Designing a minibinder for a Xanthomonas lipocalin-like protein

The target is a lipocalin-like domain-containing protein from Xanthomonas, possibly represented here by a single domain. Its site combines strands with neighboring loops and a helical stretch.

Target sequence: MHSAQENSMMKKPPLEGVWSLISYVARSTSGEESLPFGEEPMGRLIYTPTGHVSATLCRMPRHLVASDEKSMRMDAEFHMTSDWFDAYAGIYEIDVAANQVVHRVALSSRPNMIGTDQIRYFNFENNDHLVLSTPPILSCGHELVLKLVWWRLA

Starting binder, 92 residues: SKEKYDEKLREEAAKKLYDFFKKEFPEDKKVTYEDAKNFVKEIKDIKDVKKLLELLEKGNPEEIFNYIKYLMFKYDMQFIYFDRLSEKFRRR

Predicted complex (target, then binder):
Amino acid sequence: MHSAQENSMMKKPPLEGVWSLISYVARSTSGEESLPFGEEPMGRLIYTPTGHVSATLCRMPRHLVASDEKSMRMDAEFHMTSDWFDAYAGIYEIDVAANQVVHRVALSSRPNMIGTDQIRYFNFENNDHLVLSTPPILSCGHELVLKLVWWRLA
Amino acid sequence: SKEKYDEKLREEAAKKLYDFFKKEFPEDKKVTYEDAKNFVKEIKDIKDVKKLLELLEKGNPEEIFNYIKYLMFKYDMQFIYFDRLSEKFRRR
Repeated sequence: MHSAQENSMMKKPPLEGVWSLISYVARSTSGEESLPFGEEPMGRLIYTPTGHVSATLCRMPRHLVASDEKSMRMDAEFHMTSDWFDAYAGIYEIDVAANQVVHRVALSSRPNMIGTDQIRYFNFENNDHLVLSTPPILSCGHELVLKLVWWRLA
Repeated sequence: SKEKYDEKLREEAAKKLYDFFKKEFPEDKKVTYEDAKNFVKEIKDIKDVKKLLELLEKGNPEEIFNYIKYLMFKYDMQFIYFDRLSEKFRRR
């Protein structure tokens, strides 16, 4: 006999699915708001039934730099990657009762995220509308909460 | 000591960073000297602080701003004023 949960009812993880990013807002305790990926962010968030998470996010791509200089092209690609494109993957562990998910990051476009545990609080506005927010983060002297709104694609 | 020398370098970088913000964004009243200090504090590698200082002394404003963006990405920083300030260099 496996767990009592398996005997009584098989519950799907509430986060499983493929999600499209709708908004990304940073808010400080002083009331300052910013849009790290602009007014039209794009993103995909995937939670698998086997405990894997994958996320990609970008601001609407600017035009590719039309340059025959390698130095200029590398600078433009770097800024798009470092500034307007973010990606990470790893495993996730969910605490449904606490409305909390931890992303244990194995791969990331941000090197300092690799090997970290990233806490998110989740809330459903409806079955297709997922809100993920961070605990307060102290960065550059300001306490910030990041709030990302996702829409289910699958 | 190395620690005291690094601390002085960070203080110099913070001062010049603040001066850059005031020069390039004279109408902005929200960014403070303390914000600049806190930004530099998050740069863990002193070599990156030295590069920032070099650019603040000799670089053009766009080059300086792009390096600030790079540092924010490298150190996973959230500088709440960055999006608003970056608009100057994002004109359609």

All structures and effects on binding are model predictions, and experiments could show something different. Each mutant is compared with the parent sequence, meaning the best design so far.

What does Lys69Arg + Tyr70Asn do in the binder's fourth helix? Predicted binding is about the same, and the parent sequence stays. Arg69 rests against target Trp84, whereas lysine had no steady partner, but Asn70 gives up the tyrosine's packing on target Phe78. Binder Phe73 also leaves target Thr81. Gains and losses may cancel.

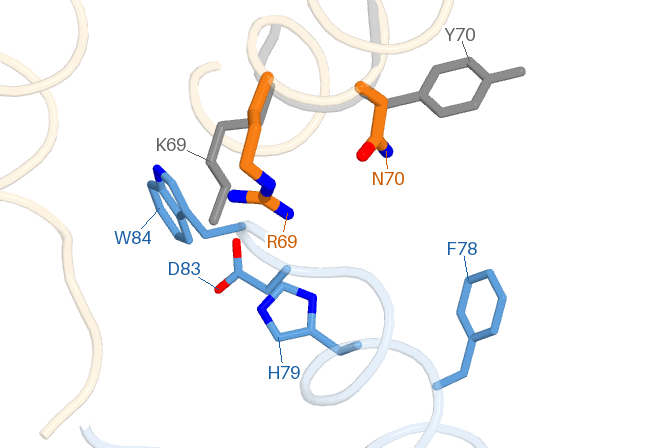
Lys69Arg + Tyr70Asn near target Phe78 and Trp84, with old side chains in gray, new ones in orange and target residues in blue. Only one of the repeated predictions is pictured each time, with dashes for its possible hydrogen bonds; only those that persist from model to model count as bonds in the text.

How does Phe73Arg fare in the same helix? It ranks about level with the parent sequence and is not kept. Phenylalanine packed on target Thr81 and Arg110. Arginine instead forms a salt bridge with target Asp86, but its positive charge lies close to that of Arg110, which may offset the benefit.

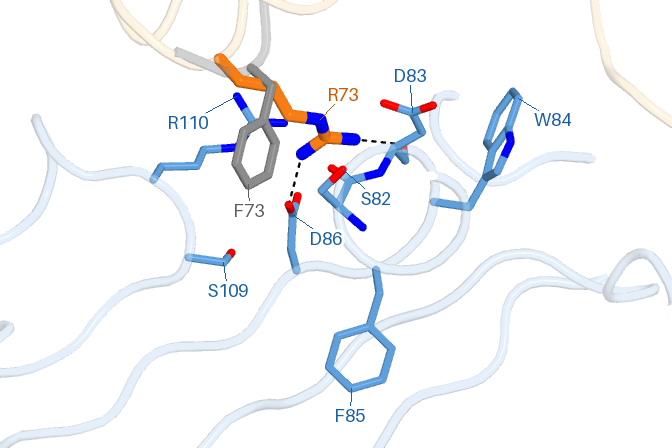
Phe73Arg with target Asp86 and Arg110.

What happens with Glu42Met in the second helix? This substitution is predicted to impair binding. The glutamate packs on target Ser139 and Cys140 and hydrogen bonds to the Cys140 backbone, a role for which methionine is poorly equipped. The mutant has no reliable pose, so its own contacts are unknown.

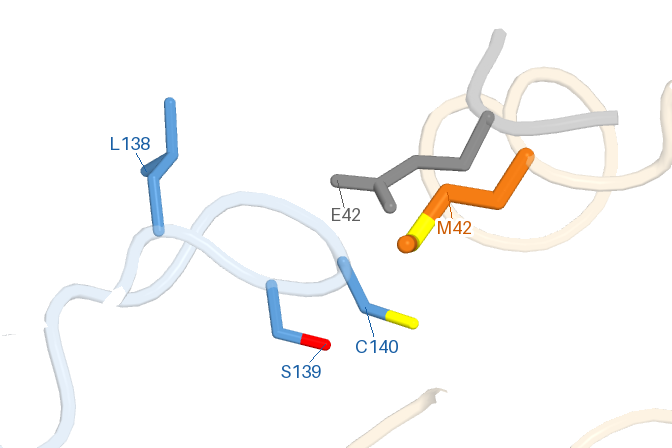
Glu42Met beside target Ser139 and Cys140.

What is the effect of Asn38Tyr + Arg91Glu? The pair is expected to reduce affinity. Asn38, in the second helix, fits against target Cys140 and Gly141, while Arg91, in the fifth, has no steady partner. A ring might crowd the target loop, but the mutant's placement is uncertain and neither substitution can be singled out.

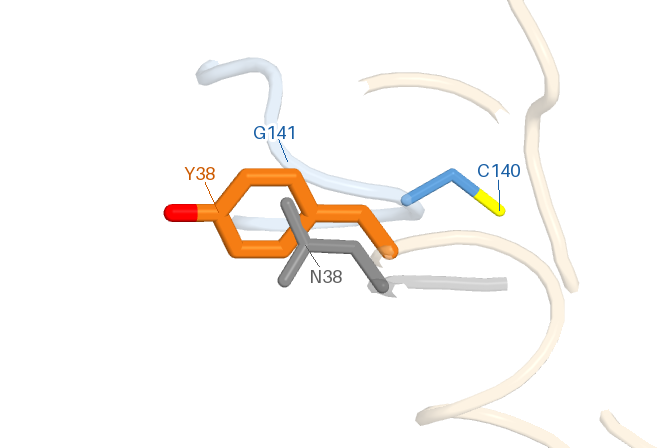
Asn38Tyr near target Cys140 and Gly141.

What about Ile80Tyr, in the binder loop between the fourth and fifth helices? The mutant ranks lower. Isoleucine nestles among target Ala26, Glu32, His142 and Leu144. A longer ring with a polar tip may fit this strand surface poorly, although no dependable pose is available to check.

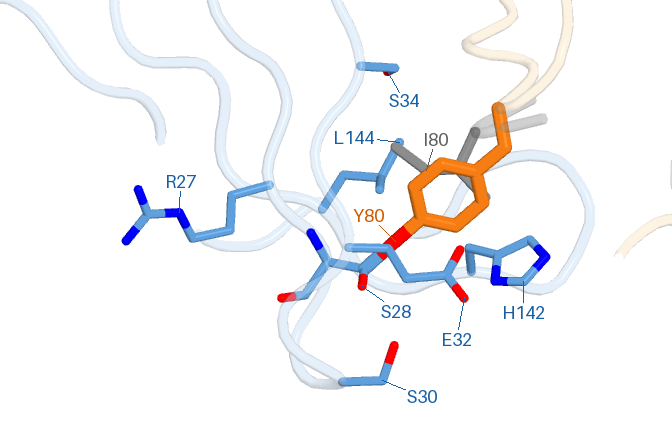
Ile80Tyr among target Glu32, His142 and Leu144.

How does Glu42Trp compare with the parent sequence? It is computed to be highly unfavorable. Tryptophan puts a bulky ring where glutamate accepted a hydrogen bond from the target's Cys140 backbone. Both size and chemistry could matter, but the binder's position is too uncertain to say.

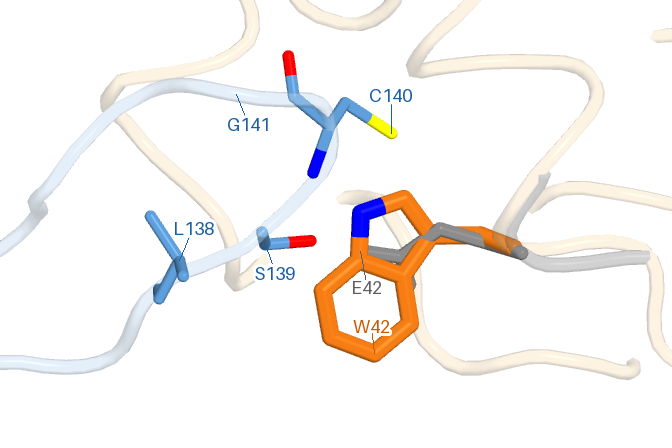
Glu42Trp, laid onto the earlier design's pose, near target Ser139, Cys140 and Gly141.

What follows from Tyr81His + Glu87Tyr in the fifth helix? Together they are predicted to destabilize the complex. Tyr81 packed on target Glu32 and His142, and Glu87 formed a salt bridge with target Arg59. Shrinking the ring or removing the charge could be responsible, and no trustworthy pose emerges to distinguish them. The starting design remains the parent sequence.

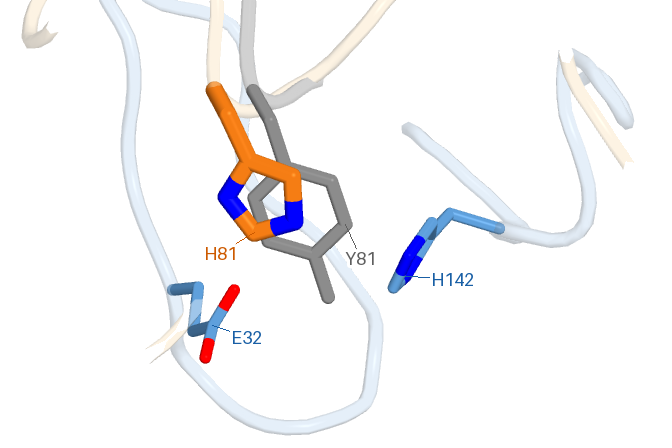
Tyr81His beside target Glu32 and His142.

What does Phe73Tyr + Gln78Ile bring? The pair is expected to enhance affinity and is carried forward. Tyr73 still packs on target Arg110, though no longer on Thr81, and adds a hydrogen bond to Arg110 through its own backbone. In the loop, Ile78 keeps the glutamine's backbone hydrogen bond to target Ser139 and its packing on Leu144 and Leu146. A nonpolar side chain plausibly suits those leucines better, but the credit cannot be divided.

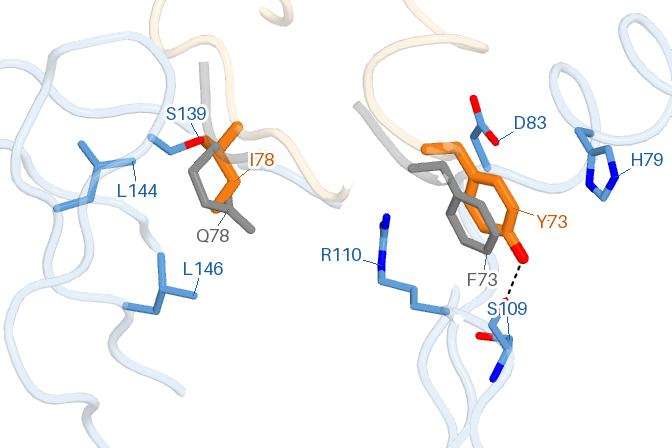
Phe73Tyr + Gln78Ile with target Arg110, Ser139, Leu144 and Leu146.

How does Lys30Val, in an earlier binder loop, affect the complex? It is predicted to improve binding, and this mutant becomes the parent sequence. The lysine's salt bridge with target Glu32 disappears, and valine finds no steady partner. Elsewhere, binder Tyr73 gains packing on target Trp84, and binder Arg90 is no longer near the like charge of target Arg59. Any benefit seems indirect, since the local contacts do not explain it.

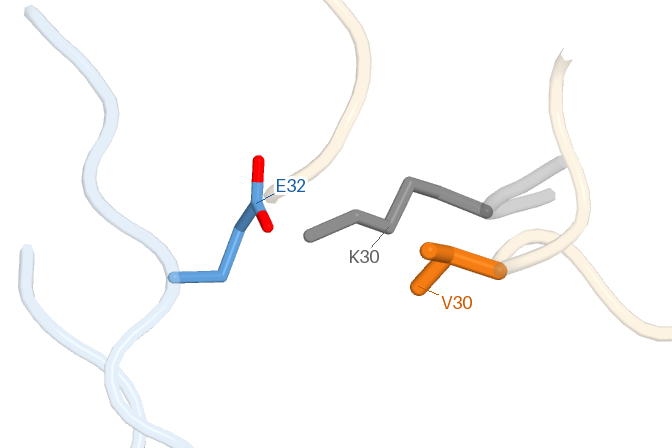
Lys30Val near target Glu32.

What comes of Asn66Met + Phe79Leu? The mutant ranks far lower. Position 66, in the fourth helix, only grazes the target, at Met80 before and Ser82 after, and loop position 79 just brushes target Cys140 either way. Yet the binder shifts: its Ile80 loses target Ala26 and Leu144, and its Tyr81 loses His142. One or both original residues may help hold the binder in shape.

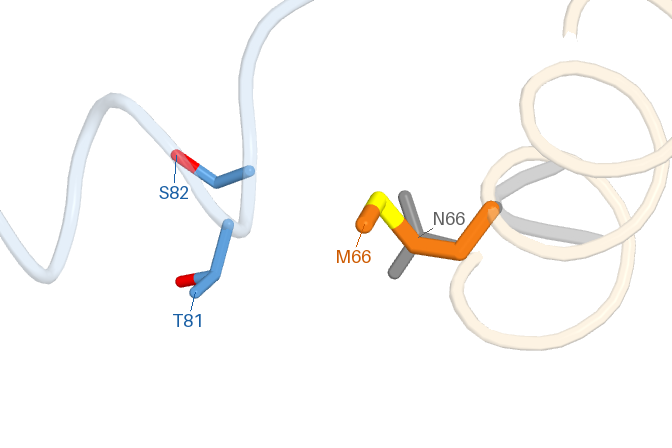
Asn66Met near target Thr81 and Ser82, with the old binder laid onto the new pose.

What does Ile80Phe + Arg84Val do? It is predicted to destabilize the complex greatly. Phe80 keeps the isoleucine's neighbors and also reaches target Ser28, while Val84, in the fifth helix, loses the arginine's salt bridge with target Glu32. The binder moves, and its Tyr73 loses the hydrogen bond to target Arg110. Extra bulk, the missing charge or both may be to blame.

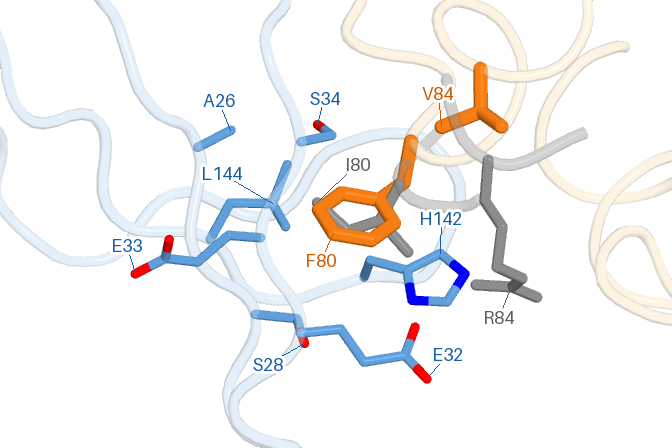
Ile80Phe + Arg84Val with target Ala26, Ser28, Glu32, His142 and Leu144.

How does Val30Lys + Ile68Met fare? It is computed to be favorable, and both substitutions are kept. Lys30 restores the salt bridge with target Glu32, while position 68, in the fourth helix, has no steady target contact before or after. Since removing that lysine also ranked higher, the bridge is a doubtful explanation. The net change over the two steps is just Ile68Met, which may act within the binder.

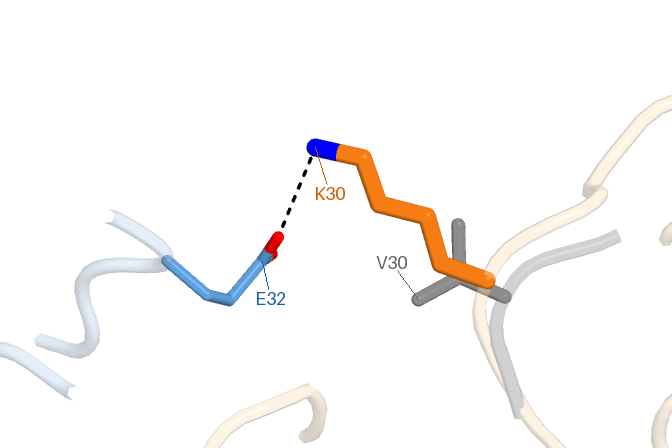
Val30Lys beside target Glu32.

What is the result of Ile78Val + Tyr81Ile? A large reduction in affinity is expected. Val78 keeps the backbone bond to target Ser139 and touches Leu144 and Leu146, but loses the isoleucine's contacts with Ala26 and Pro36. Ile81 leaves target His142 and scarcely meets Glu32, and the binder shifts. The smaller side chains probably leave this surface underfilled.

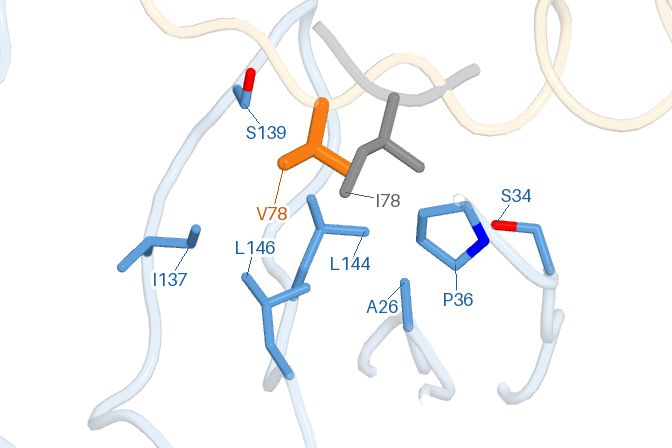
Ile78Val among target Ala26, Pro36, Leu144 and Leu146.

How does Glu42Gln compare? It ranks lower. Glutamine preserves both the packing on target Cys140 and the hydrogen bond to its backbone, so the contacts give no reason. Methionine, tryptophan and glutamine all lack the negative charge, which suggests that the carboxylate itself matters.

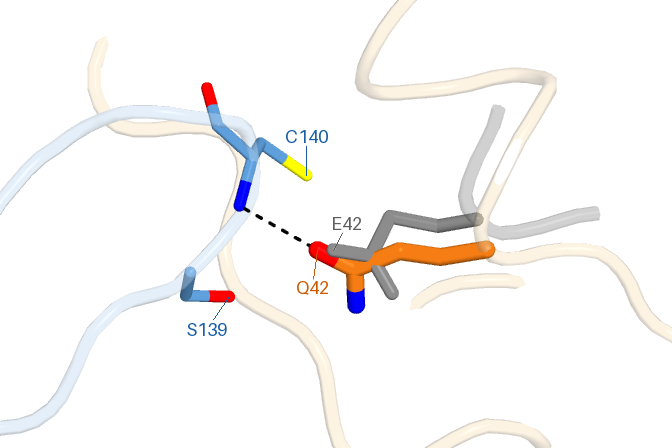
Glu42Gln beside target Ser139 and Cys140.

What happens with Ile80Asn? It is predicted to impair binding severely. In place of the isoleucine's broad packing, asparagine only skims target Ser34, His142 and Leu144. The binder shifts, and its Lys30 loses the salt bridge with target Glu32. Taken with the aromatic mutants, this suggests a spot that needs a nonpolar side chain of moderate size.

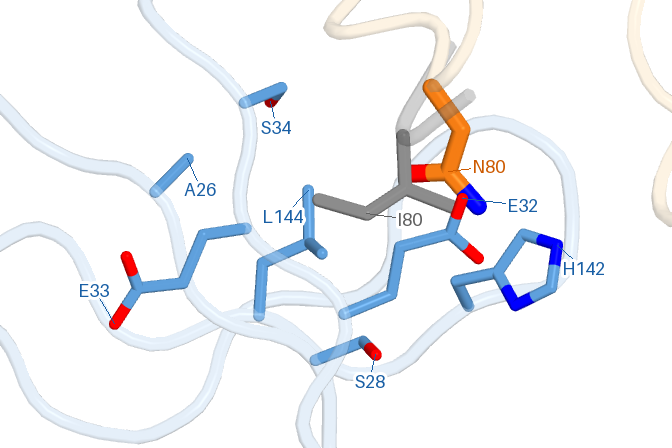
Ile80Asn among target Ala26, Ser34, His142 and Leu144.

What does Lys69Met + Ser86Glu do? The pair is predicted to stabilize the complex and is adopted. Lys69 packed on target Trp84 but brought a positive charge close to target Arg59, whereas neutral Met69 packs on both. In the fifth helix, Glu86 forms a salt bridge with Arg59, where serine had no steady partner. Better charge matching likely outweighs some lost contacts with target Ser34 and Leu35, though neither substitution is tested alone.

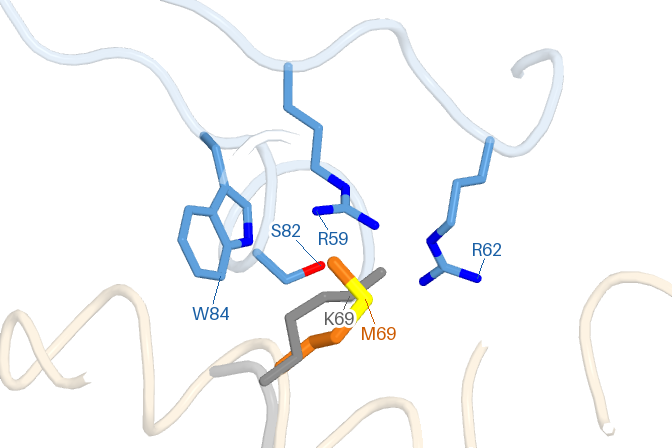
Lys69Met with target Arg59 and Trp84.

This mutant is the best design overall. It carries Ile68Met + Lys69Met + Phe73Tyr + Gln78Ile + Ser86Glu, ranks far higher than the start and has a confidently predicted interface.

Final sequence: SKEKYDEKLREEAAKKLYDFFKKEFPEDKKVTYEDAKNFVKEIKDIKDVKKLLELLEKGNPEEIFNYMMYLMYKYDMIFIYFDRLEEKFRRR

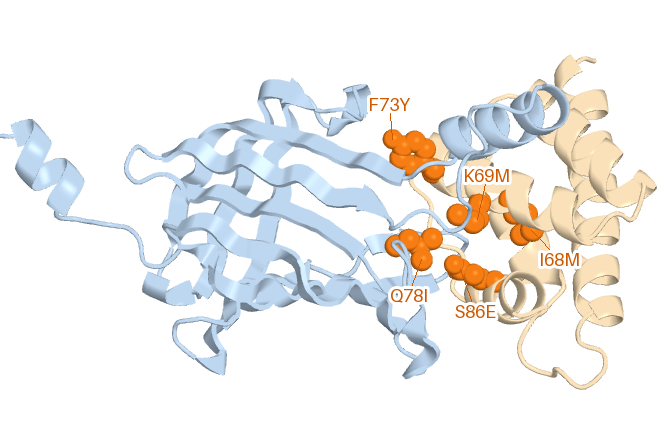
The final complex, with the target in pale blue, the binder in pale orange and side chains that differ from the start as orange spheres.

For this target, the predictions favor isoleucines at binder positions 78 and 80, covering the strand surface around target Ala26, Leu144 and Leu146, with a backbone hydrogen bond from position 78 to target Ser139. They favor glutamate at binder position 42, against the target's Cys140 loop. From designs with paired substitutions, they also support binder Tyr73 by target Trp84 and Arg110, binder Tyr81 and Arg84 by target Glu32, and a neutral side chain at 69 with an acidic one at 86 by target Arg59.

The predictions argue against aromatic or small polar side chains at binder position 80, loss of the charge at 42, and shrinking 78 and 81 together. They also call for care with lightly touching residues such as binder Asn66 and Phe79, whose joint replacement moves the whole modelled pose.